# Mutating a minibinder against a Chloroflexota transcriptional repressor

The target is a transcriptional repressor from a Chloroflexota bacterium, possibly just one domain of it.

Target sequence: MIASGSVDDHVDEILHRLGCRVTQPRREVARLLASKRGAFSAESINEELPGVGRATVYRTIRLLAEAGVLCKALLPDGSPRYSIDHSWHHHHLICSSCETVEEFRSAELERLLCELGAEIPGRVLGHQVDFYVNCPDCLQDEGADEARSTADNGG

Starting binder: PPGLSEEEAARRVEELAQDINFIAELLEMGRAAVKELKGEEAAKAFSMKDVKKILANGEFFNEMVNFFVFAPRDDDGEEKFLDMPYDTLKRLLA

Structure prediction before any mutation:
């Protein structure tokens, strides 16, 4: 729902509504996050902001994810990855080899999840379904690696 | 407000030890600590098995409990709390 450019405005408002002080380091984190176009880790954000403490980075990311501004995917080894959430109903394909995180959309899956939601007591605030795969590029690379193993290839 | 009692702090730490978000953060922090101390190849070997060992470690548990009991509640207290797991990990993993 929220465009990347509006994240700065929403971050200040969301942090204020959560009772957190809006500090300059937290704004610096939010600005960097707003510029991200794909999935990222908390440590990658910390590396890009050496003047901001690790705790501030982790806390800001956690607050934004709890507020629905970021979505979270876990790699197969349990490592977290985050991205800007443009909708409440997107799902991810997570490549176990290259760790690329892509969005996956299926009208049939959404219909099933809506039907199940009617059976859940309370108000469902969102859902997420992730698939762990080998992406097409990694499947191509496996074929190339096998061909290389059986054939002498200079380049 | 004053810190938690030791009993309340222990319950809070036990809850964190089962929190999927905290566990994932420990994996990432642990790899960062190992990378800093021992290099990239050692960091790649750091796994969820290592996180489970840390969560079962009495020194880690006690430092988390002590933080909740004694943490200052001024402007810097919450920020210092979030730094404590990383600093403790570096010491335990050295």
């Amino acid at each position: 729902m929220i465009a990347s450019g509006s994240v700065d405005d929403h971050v200040d408002e969301i942090l204020h509504r959560l009772g957190c002080r809006v500090t300059q380091p937290r704004r610096e984190v939010a600005r960097l996050l707003a510029s991200k176009r794909g999935a990222f880790s908390a440590e990658s954000i910390n590396e890009e902001l050496p003047g901001v403490g690790r705790a501030t980075v982790y806390r800001t990311i956690r607050l934004l994810a709890e507020a629905g501004v970021l979505c979270k995917a876990l790699l197969p080894d349990g490592s977290p990855r985050y991205s800007i959430d443009h909708s409440w109903h997107h799902h991810h394909l997570i490549c176990s080899s290259c760790e690329t995180v892509e969005e996956f959309r299926s009208a049939e899956l959404e219909r099933l999840l809506c039907e199940l939601g009617a059976e859940i007591p309370g108000r469902v605030l969102g859902h997420q379904v992730d698939f762990y795969v080998n992406c097409p590029d990694c499947l191509q690379d496996e074929g190339a690696d096998e061909a290389r193993s059986t054939a002498d290839n200079g380049g | 407000p004053p810190g938690l009692s030791e009993e309340e702090a222990a319950r809070r730490v036990e809850e964190l030890a089962q929190d999927i978000n905290f566990i994932a953060e420990l994996l990432e922090m642990g790899r960062a600590a190992v990378k800093e101390l021992k290099g990239e190849e050692a960091a790649k070997a750091f796994s969820m098995k290592d996180v489970k060992k840390i969560l079962a470690n009495g020194e880690f548990f006690n430092e988390m409990v002590n933080f909740f009991v004694f943490a200052p509640r001024d402007d810097d207290g919450e920020e210092k709390f979030l730094d404590m797991p990383y600093d403790t990990l570096k010491r335990l993993l050295a």

All structures here are computed, and every statement about binding is a prediction from a modelled interface, not a measurement.

## A to G at position 32

A32, in the binder's second helix, rests against the target's E43. What happens without its methyl group?

Predicted affinity increases sharply, and this candidate becomes the running best. G32 only grazes the target's R54 and Y58, but the pose shifts: binder E25 gains a salt bridge to K72, and binder E28 trades hydrogen bonds with S41 and the E43 backbone for one with Y82. The gain may come from letting the helix settle differently.

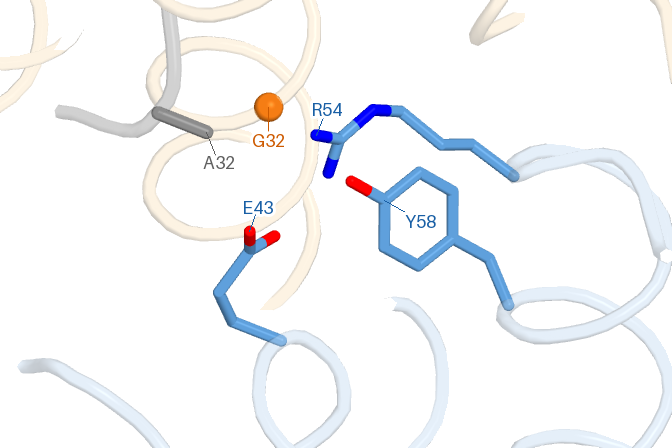
A to G at position 32, with the old residue gray, the new one orange and the target's E43, R54 and Y58 blue. Here and below, any dashes link polar atoms that lie close in one sampled model; the description keeps to bonds found in a majority of the models.

## N to D at position 21, G to A at 32, K to R at 52

Binder N21 brushes the target's K72, G32 skims R54 and Y58, and K52 has no lasting contact. How do these mutations fare together?

The candidate comes out far behind in the prediction. D21 forms a salt bridge with K72, and R52 stays unengaged. A32 meets E43 again and the pose shifts, undoing the E25–K72 and E28–Y82 pairings. That reversal makes alanine a suspect, though it is not isolated.

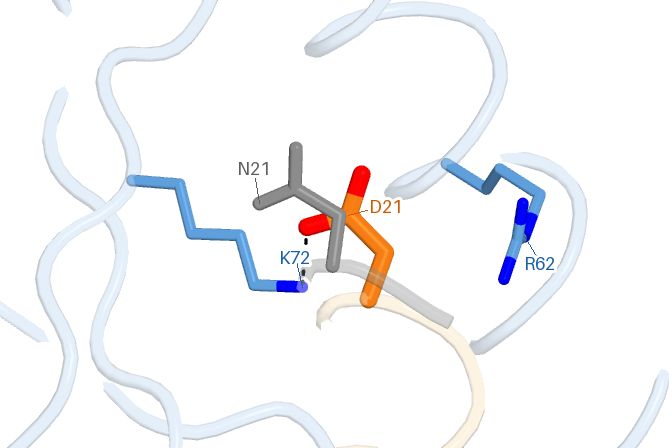
N to D at position 21, with the target's R62 and K72.

## Q to N at position 18, N to D at 21

Q18, in the binder's first helix, has no steady partner, while N21 lightly touches the target's K72. What does this pair do?

The candidate is far less likely to bind, by the model. No reliable pose emerges, so contacts cannot explain the loss.

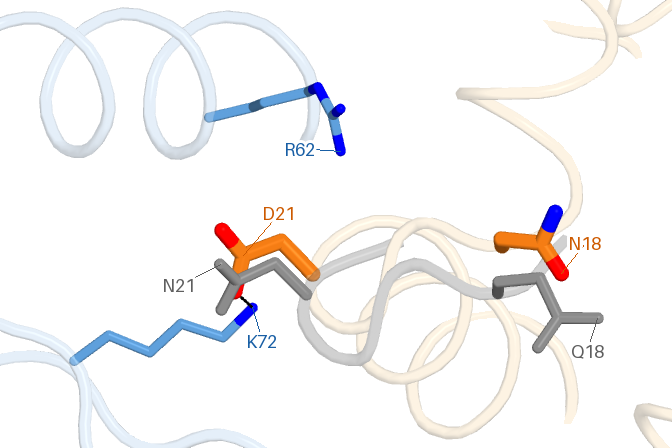
N to D at position 21 and Q to N at 18, with the target's R62 and K72.

## K to R at position 35, E to M at 78, Y to W at 86

Binder K35 forms salt bridges with the target's E43 and E47, near the like-charged R54. In the sixth helix, E78 touches C20, and Y86 lies against R54, A55 and Y58. How does the interface respond?

The modelled interface deteriorates severely, leaving no trustworthy pose. Added bulk or the lost negative charge could be responsible.

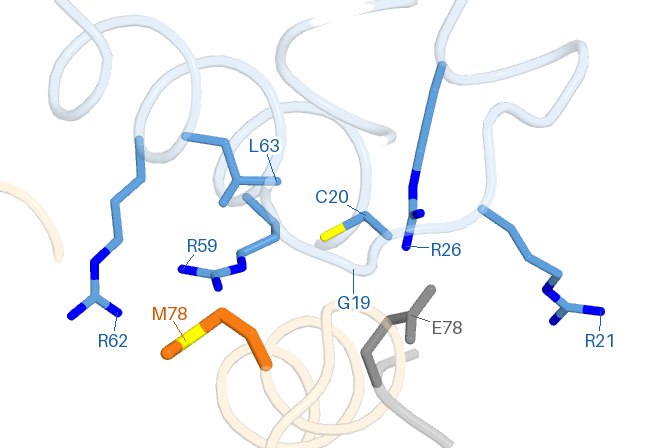
E to M at position 78, laid onto the earlier pose near the target's C20, R59 and R62.

## Y to F at position 86

Binder Y86 contacts the target's R54, A55 and Y58. Does its hydroxyl matter?

Removing it is predicted to diminish binding greatly. F86 keeps only R54, while binder E28 loses Y82 and regains the E43 backbone. The hydroxyl may help sustain this particular pose, although it has no identified hydrogen bond.

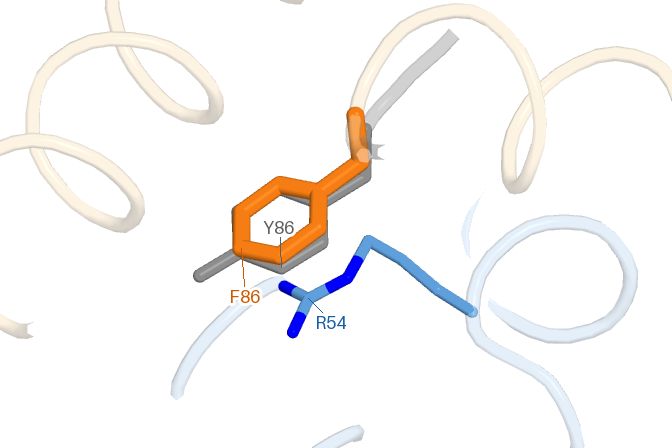
Y to F at position 86 beside the target's R54, with the old binder laid onto the new pose.

## A to K at position 10, S to T at 47

Neither A10, in the binder's first helix, nor S47, in a loop, consistently touches the target. Will the model register the change?

Predicted affinity holds about level, and the running best stays. Both new residues remain off the interface, which probably explains the tie. Elsewhere, binder D83 exchanges contact with A55 for a salt bridge to R59.

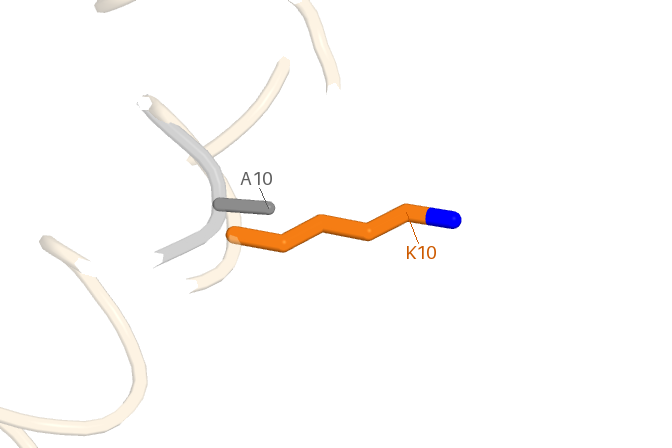
A to K at position 10, with no target residue near enough to draw.

## E to A at position 40, P to V at 85, Y to F at 86

Binder E40 and P85 have no steady target contacts, while Y86 lies against R54, A55 and Y58. What does phenylalanine do in this company?

The candidate comes out ahead in the prediction and becomes the running best. A40 and V85 have no partners, and F86 again touches only R54. Binder E28 leaves Y82 to hydrogen-bond with S41 and the E43 backbone, and E25 releases K72.

Since F86 alone was costly, its companions evidently matter. Replacing proline may steady the sixth helix, but their contributions cannot be separated.

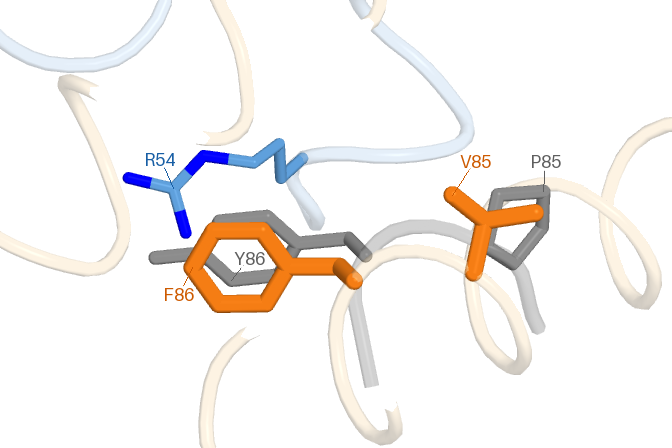
Y to F at position 86 and P to V at 85 near the target's R54, with the old binder laid onto the new pose.

## E to W at position 28, M to Q at 29, G to T at 32

Binder E28 nestles among the target's S41, A42, E43, Y58 and P80, hydrogen-bonding to S41 and the backbone of A42 and E43. M29 leans on Y58, and G32 grazes E43 and R54. What follows from changing all three?

Predicted affinity decreases steeply, and the model cannot place the binder reliably. Tryptophan cannot reproduce a carboxylate's hydrogen bonds, a plausible cause, though the other mutations may contribute.

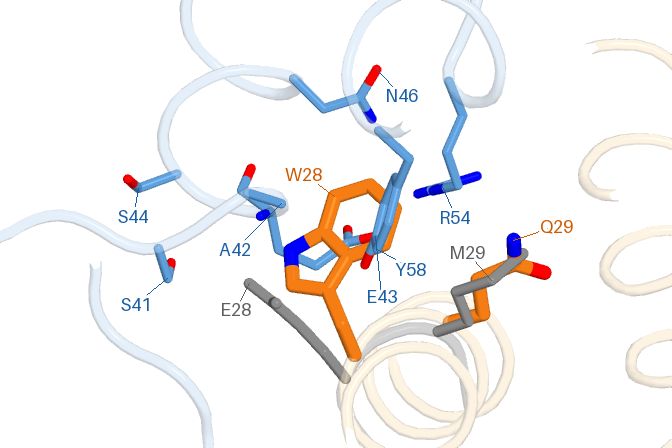
E to W at position 28 and M to Q at 29, laid onto the earlier pose by the target's S41, A42, E43 and Y58.

## E to A at position 25

Binder E25 forms a salt bridge with the target's R62. What is the effect of trimming it?

The candidate is much less likely to bind, by the model, and has no dependable pose. Because this mutation stands alone, it suggests that the charge pair anchors the second helix.

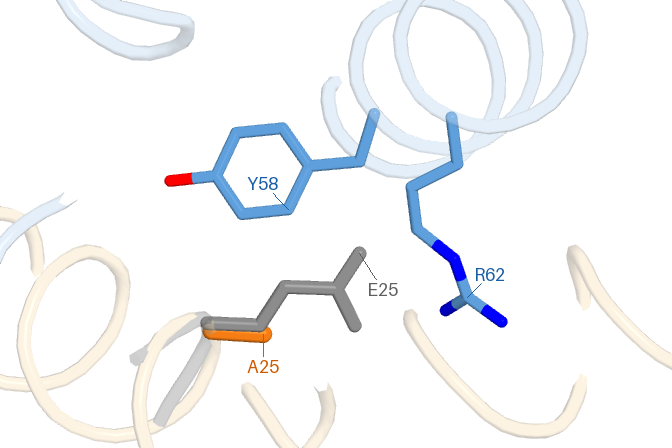
E to A at position 25, with the target's Y58 and R62.

## E to Q at position 25, K to G at 35, E to R at 78

Binder E25 and E78 both pair with the target's R62, E78 also touches R59, and K35 pairs with E47. How does altering these charges play out?

The modelled interface deteriorates drastically, with no convincing pose. None of the replacements can keep its salt bridge, and R78 would probably face repulsion from the target's arginines.

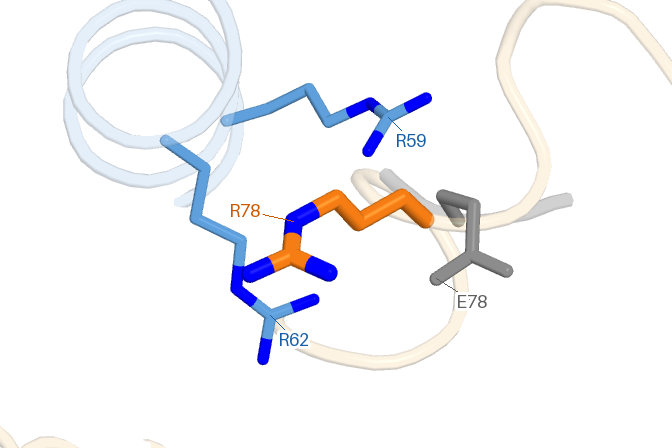
E to R at position 78, laid onto the earlier pose beside the target's R59 and R62.

## E to F at position 25, E to K at 78

Both binder glutamates pair with the target's R62, and E78 lies along R59. Can a ring and an amine substitute?

The candidate falls far behind in the prediction, and its placement is uncertain. Like the other replacements at these positions, both remove negative charge from an arginine-rich patch, the likely problem.

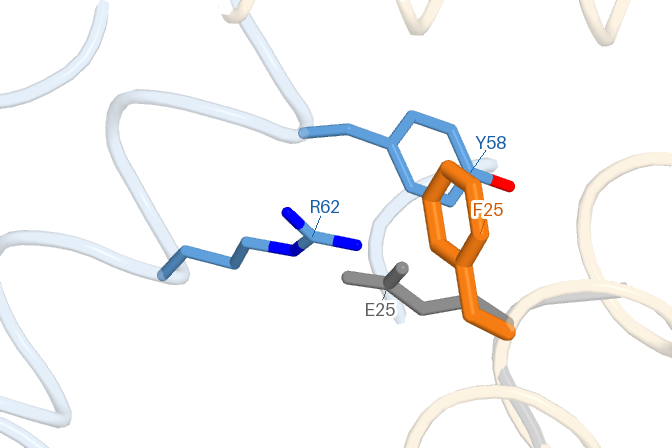
E to F at position 25, laid onto the earlier pose beside the target's Y58 and R62.

## N to D at position 21, F to N at 68

Binder N21 now hydrogen-bonds to the target's K72, while F68, in the fifth helix, has no regular partner. How does aspartate fare here?

The pair is predicted to boost binding, giving a new running best. D21 forms a salt bridge with K72, and N68 stays off the interface. Binder I20 loses L74, and E78 loses its bridge to R62. The new charge pair plausibly helps, but N68 may too, and aspartate's earlier appearances show that it guarantees nothing.

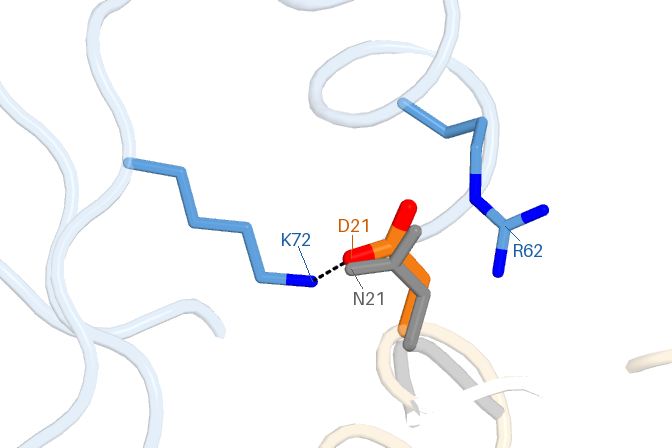
N to D at position 21, with the target's R62 and K72.

## G to A at position 32

Binder G32 skims the target's E43 and R54. What does restoring alanine do now?

Predicted affinity is essentially unchanged, so glycine stays. A32 touches E43, binder M29 loses its backbone hydrogen bond to Y58, and binder E79 gains one to the T56 backbone. Glycine's early advantage apparently depends on the surrounding sequence.

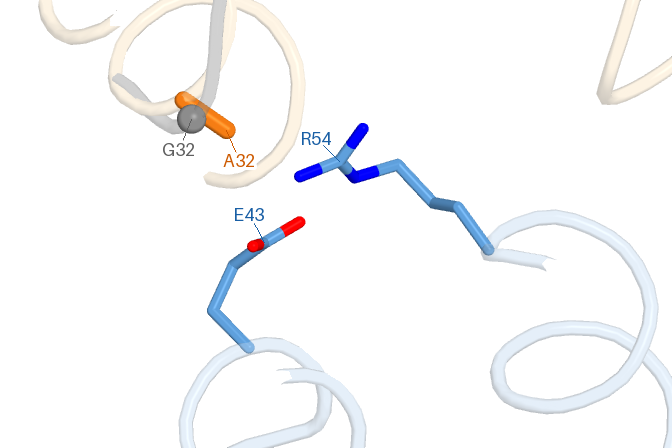
G to A at position 32, with the target's E43 and R54.

## F to K at position 61

F61, in the binder's fifth helix, makes no lasting target contact. Does a charge here matter?

The prediction is about even, and the mutation is not kept. K61 also finds no partner, probably why so little changes.

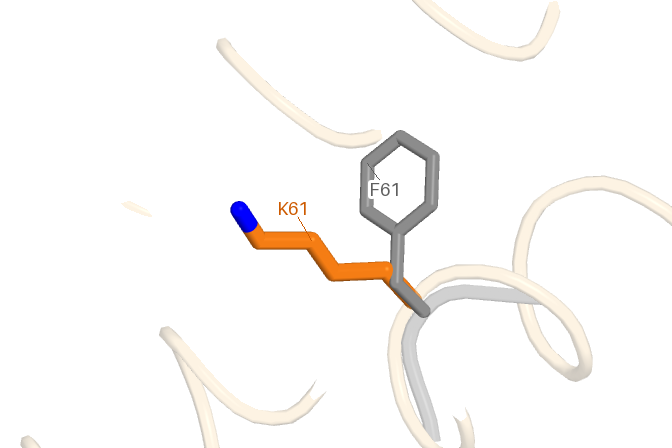
F to K at position 61, with no target residue within drawing range.

## D to V at position 21

Binder D21 pairs with the target's K72. How does a hydrophobic side chain compare?

The candidate is less likely to bind, by the model, so aspartate remains. V21 only brushes K72. Valine offers lysine neither a charge nor a hydrogen bond, which supports a real role for the salt bridge.

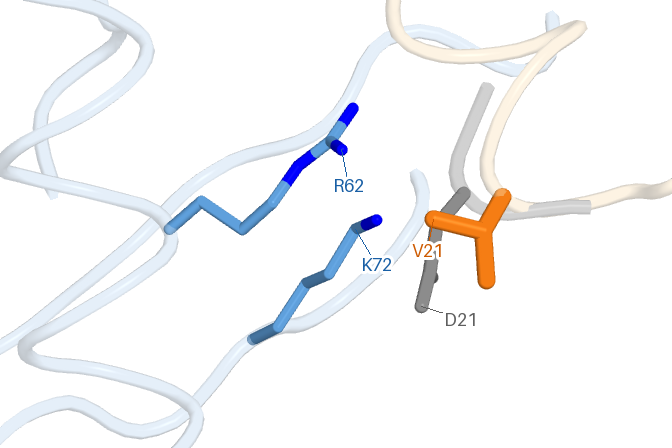
D to V at position 21, with the target's R62 and K72.

## G to A at position 32, F to E at 70

Binder G32 lightly touches the target's E43 and R54, and F70 has no steady partner. What do these mutations yield?

The candidate draws level in the prediction, and neither is kept. A32 again meets E43 while M29 loses its hydrogen bond to Y58. E70 stays unengaged, apparently adding little.

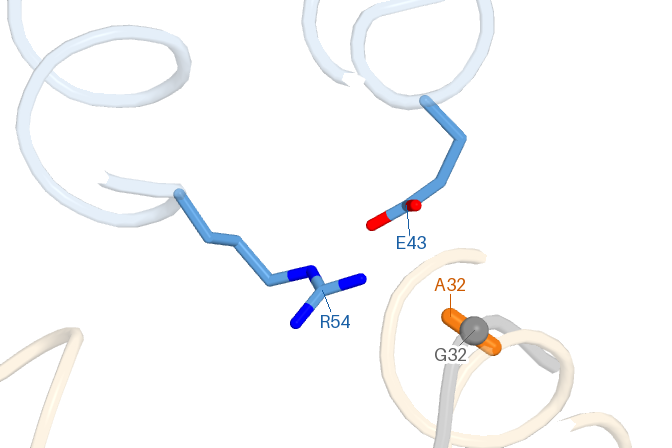
G to A at position 32, beside the target's E43 and R54.

## A to W at position 24, L to Q at 27, E to R at 28

Binder A24 sits against the target's P80, L27 against G78 and S79, and E28 hydrogen-bonds to the backbone of A42 and E43. What happens when this helix face changes?

Predicted affinity decreases heavily, and no credible pose remains. Tryptophan may crowd P80, glutamine is more polar than leucine, and arginine cannot accept E28's hydrogen bonds; any could contribute.

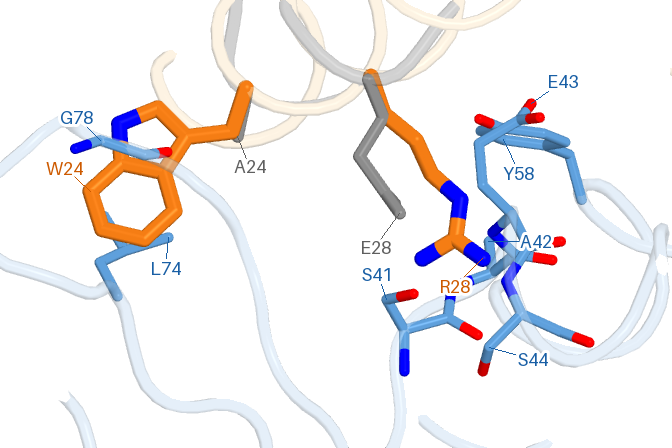
E to R at position 28 and A to W at 24, laid onto the earlier pose near the target's A42, E43 and G78.

## The resulting binder

The overall best is the candidate that introduced D21 with N68, also carrying G32, A40, V85 and F86. It comes out far ahead of the start in the prediction, with a confidently modelled interface.

Final binder: PPGLSEEEAARRVEELAQDIDFIAELLEMGRGAVKELKGAEAAKAFSMKDVKKILANGEFFNEMVNFNVFAPRDDDGEEKFLDMVFDTLKRLLA

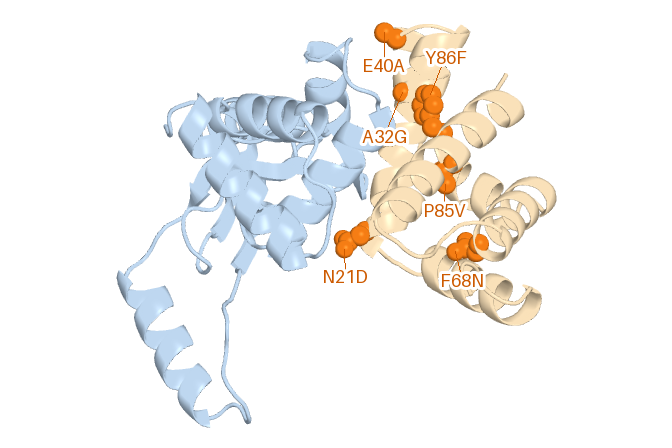
The final complex, with the target pale blue, the binder pale orange and side chains differing from the start as orange spheres.

## What this target wants

The predictions favor acidic residues facing the target's basic ones. On the binder's second helix, E25 pairs with R62 and D21 with K72, each supported by a single mutation. E28 holds the backbone of A42 and E43, though it was only changed alongside other residues.

Around them, the model places small A24 against P80, hydrophobic L27 and M29 against G78 and Y58, and basic R31 and K35 opposite D77 and E47. Position 32 suits glycine, with alanine equally acceptable in the later designs.

On the binder's sixth helix, acidic D75, D76, E78 and E79 face the patch formed by R21, R26 and R59, while L82 lies against A55, Y58 and R59. An aromatic ring at 86 meets R54, but phenylalanine is favored only together with A40 and V85.

The predictions argue against removing the charge at 21 or 25 and, less directly, against bulky replacements at 24 and 28 or positive charge at 28 and 78.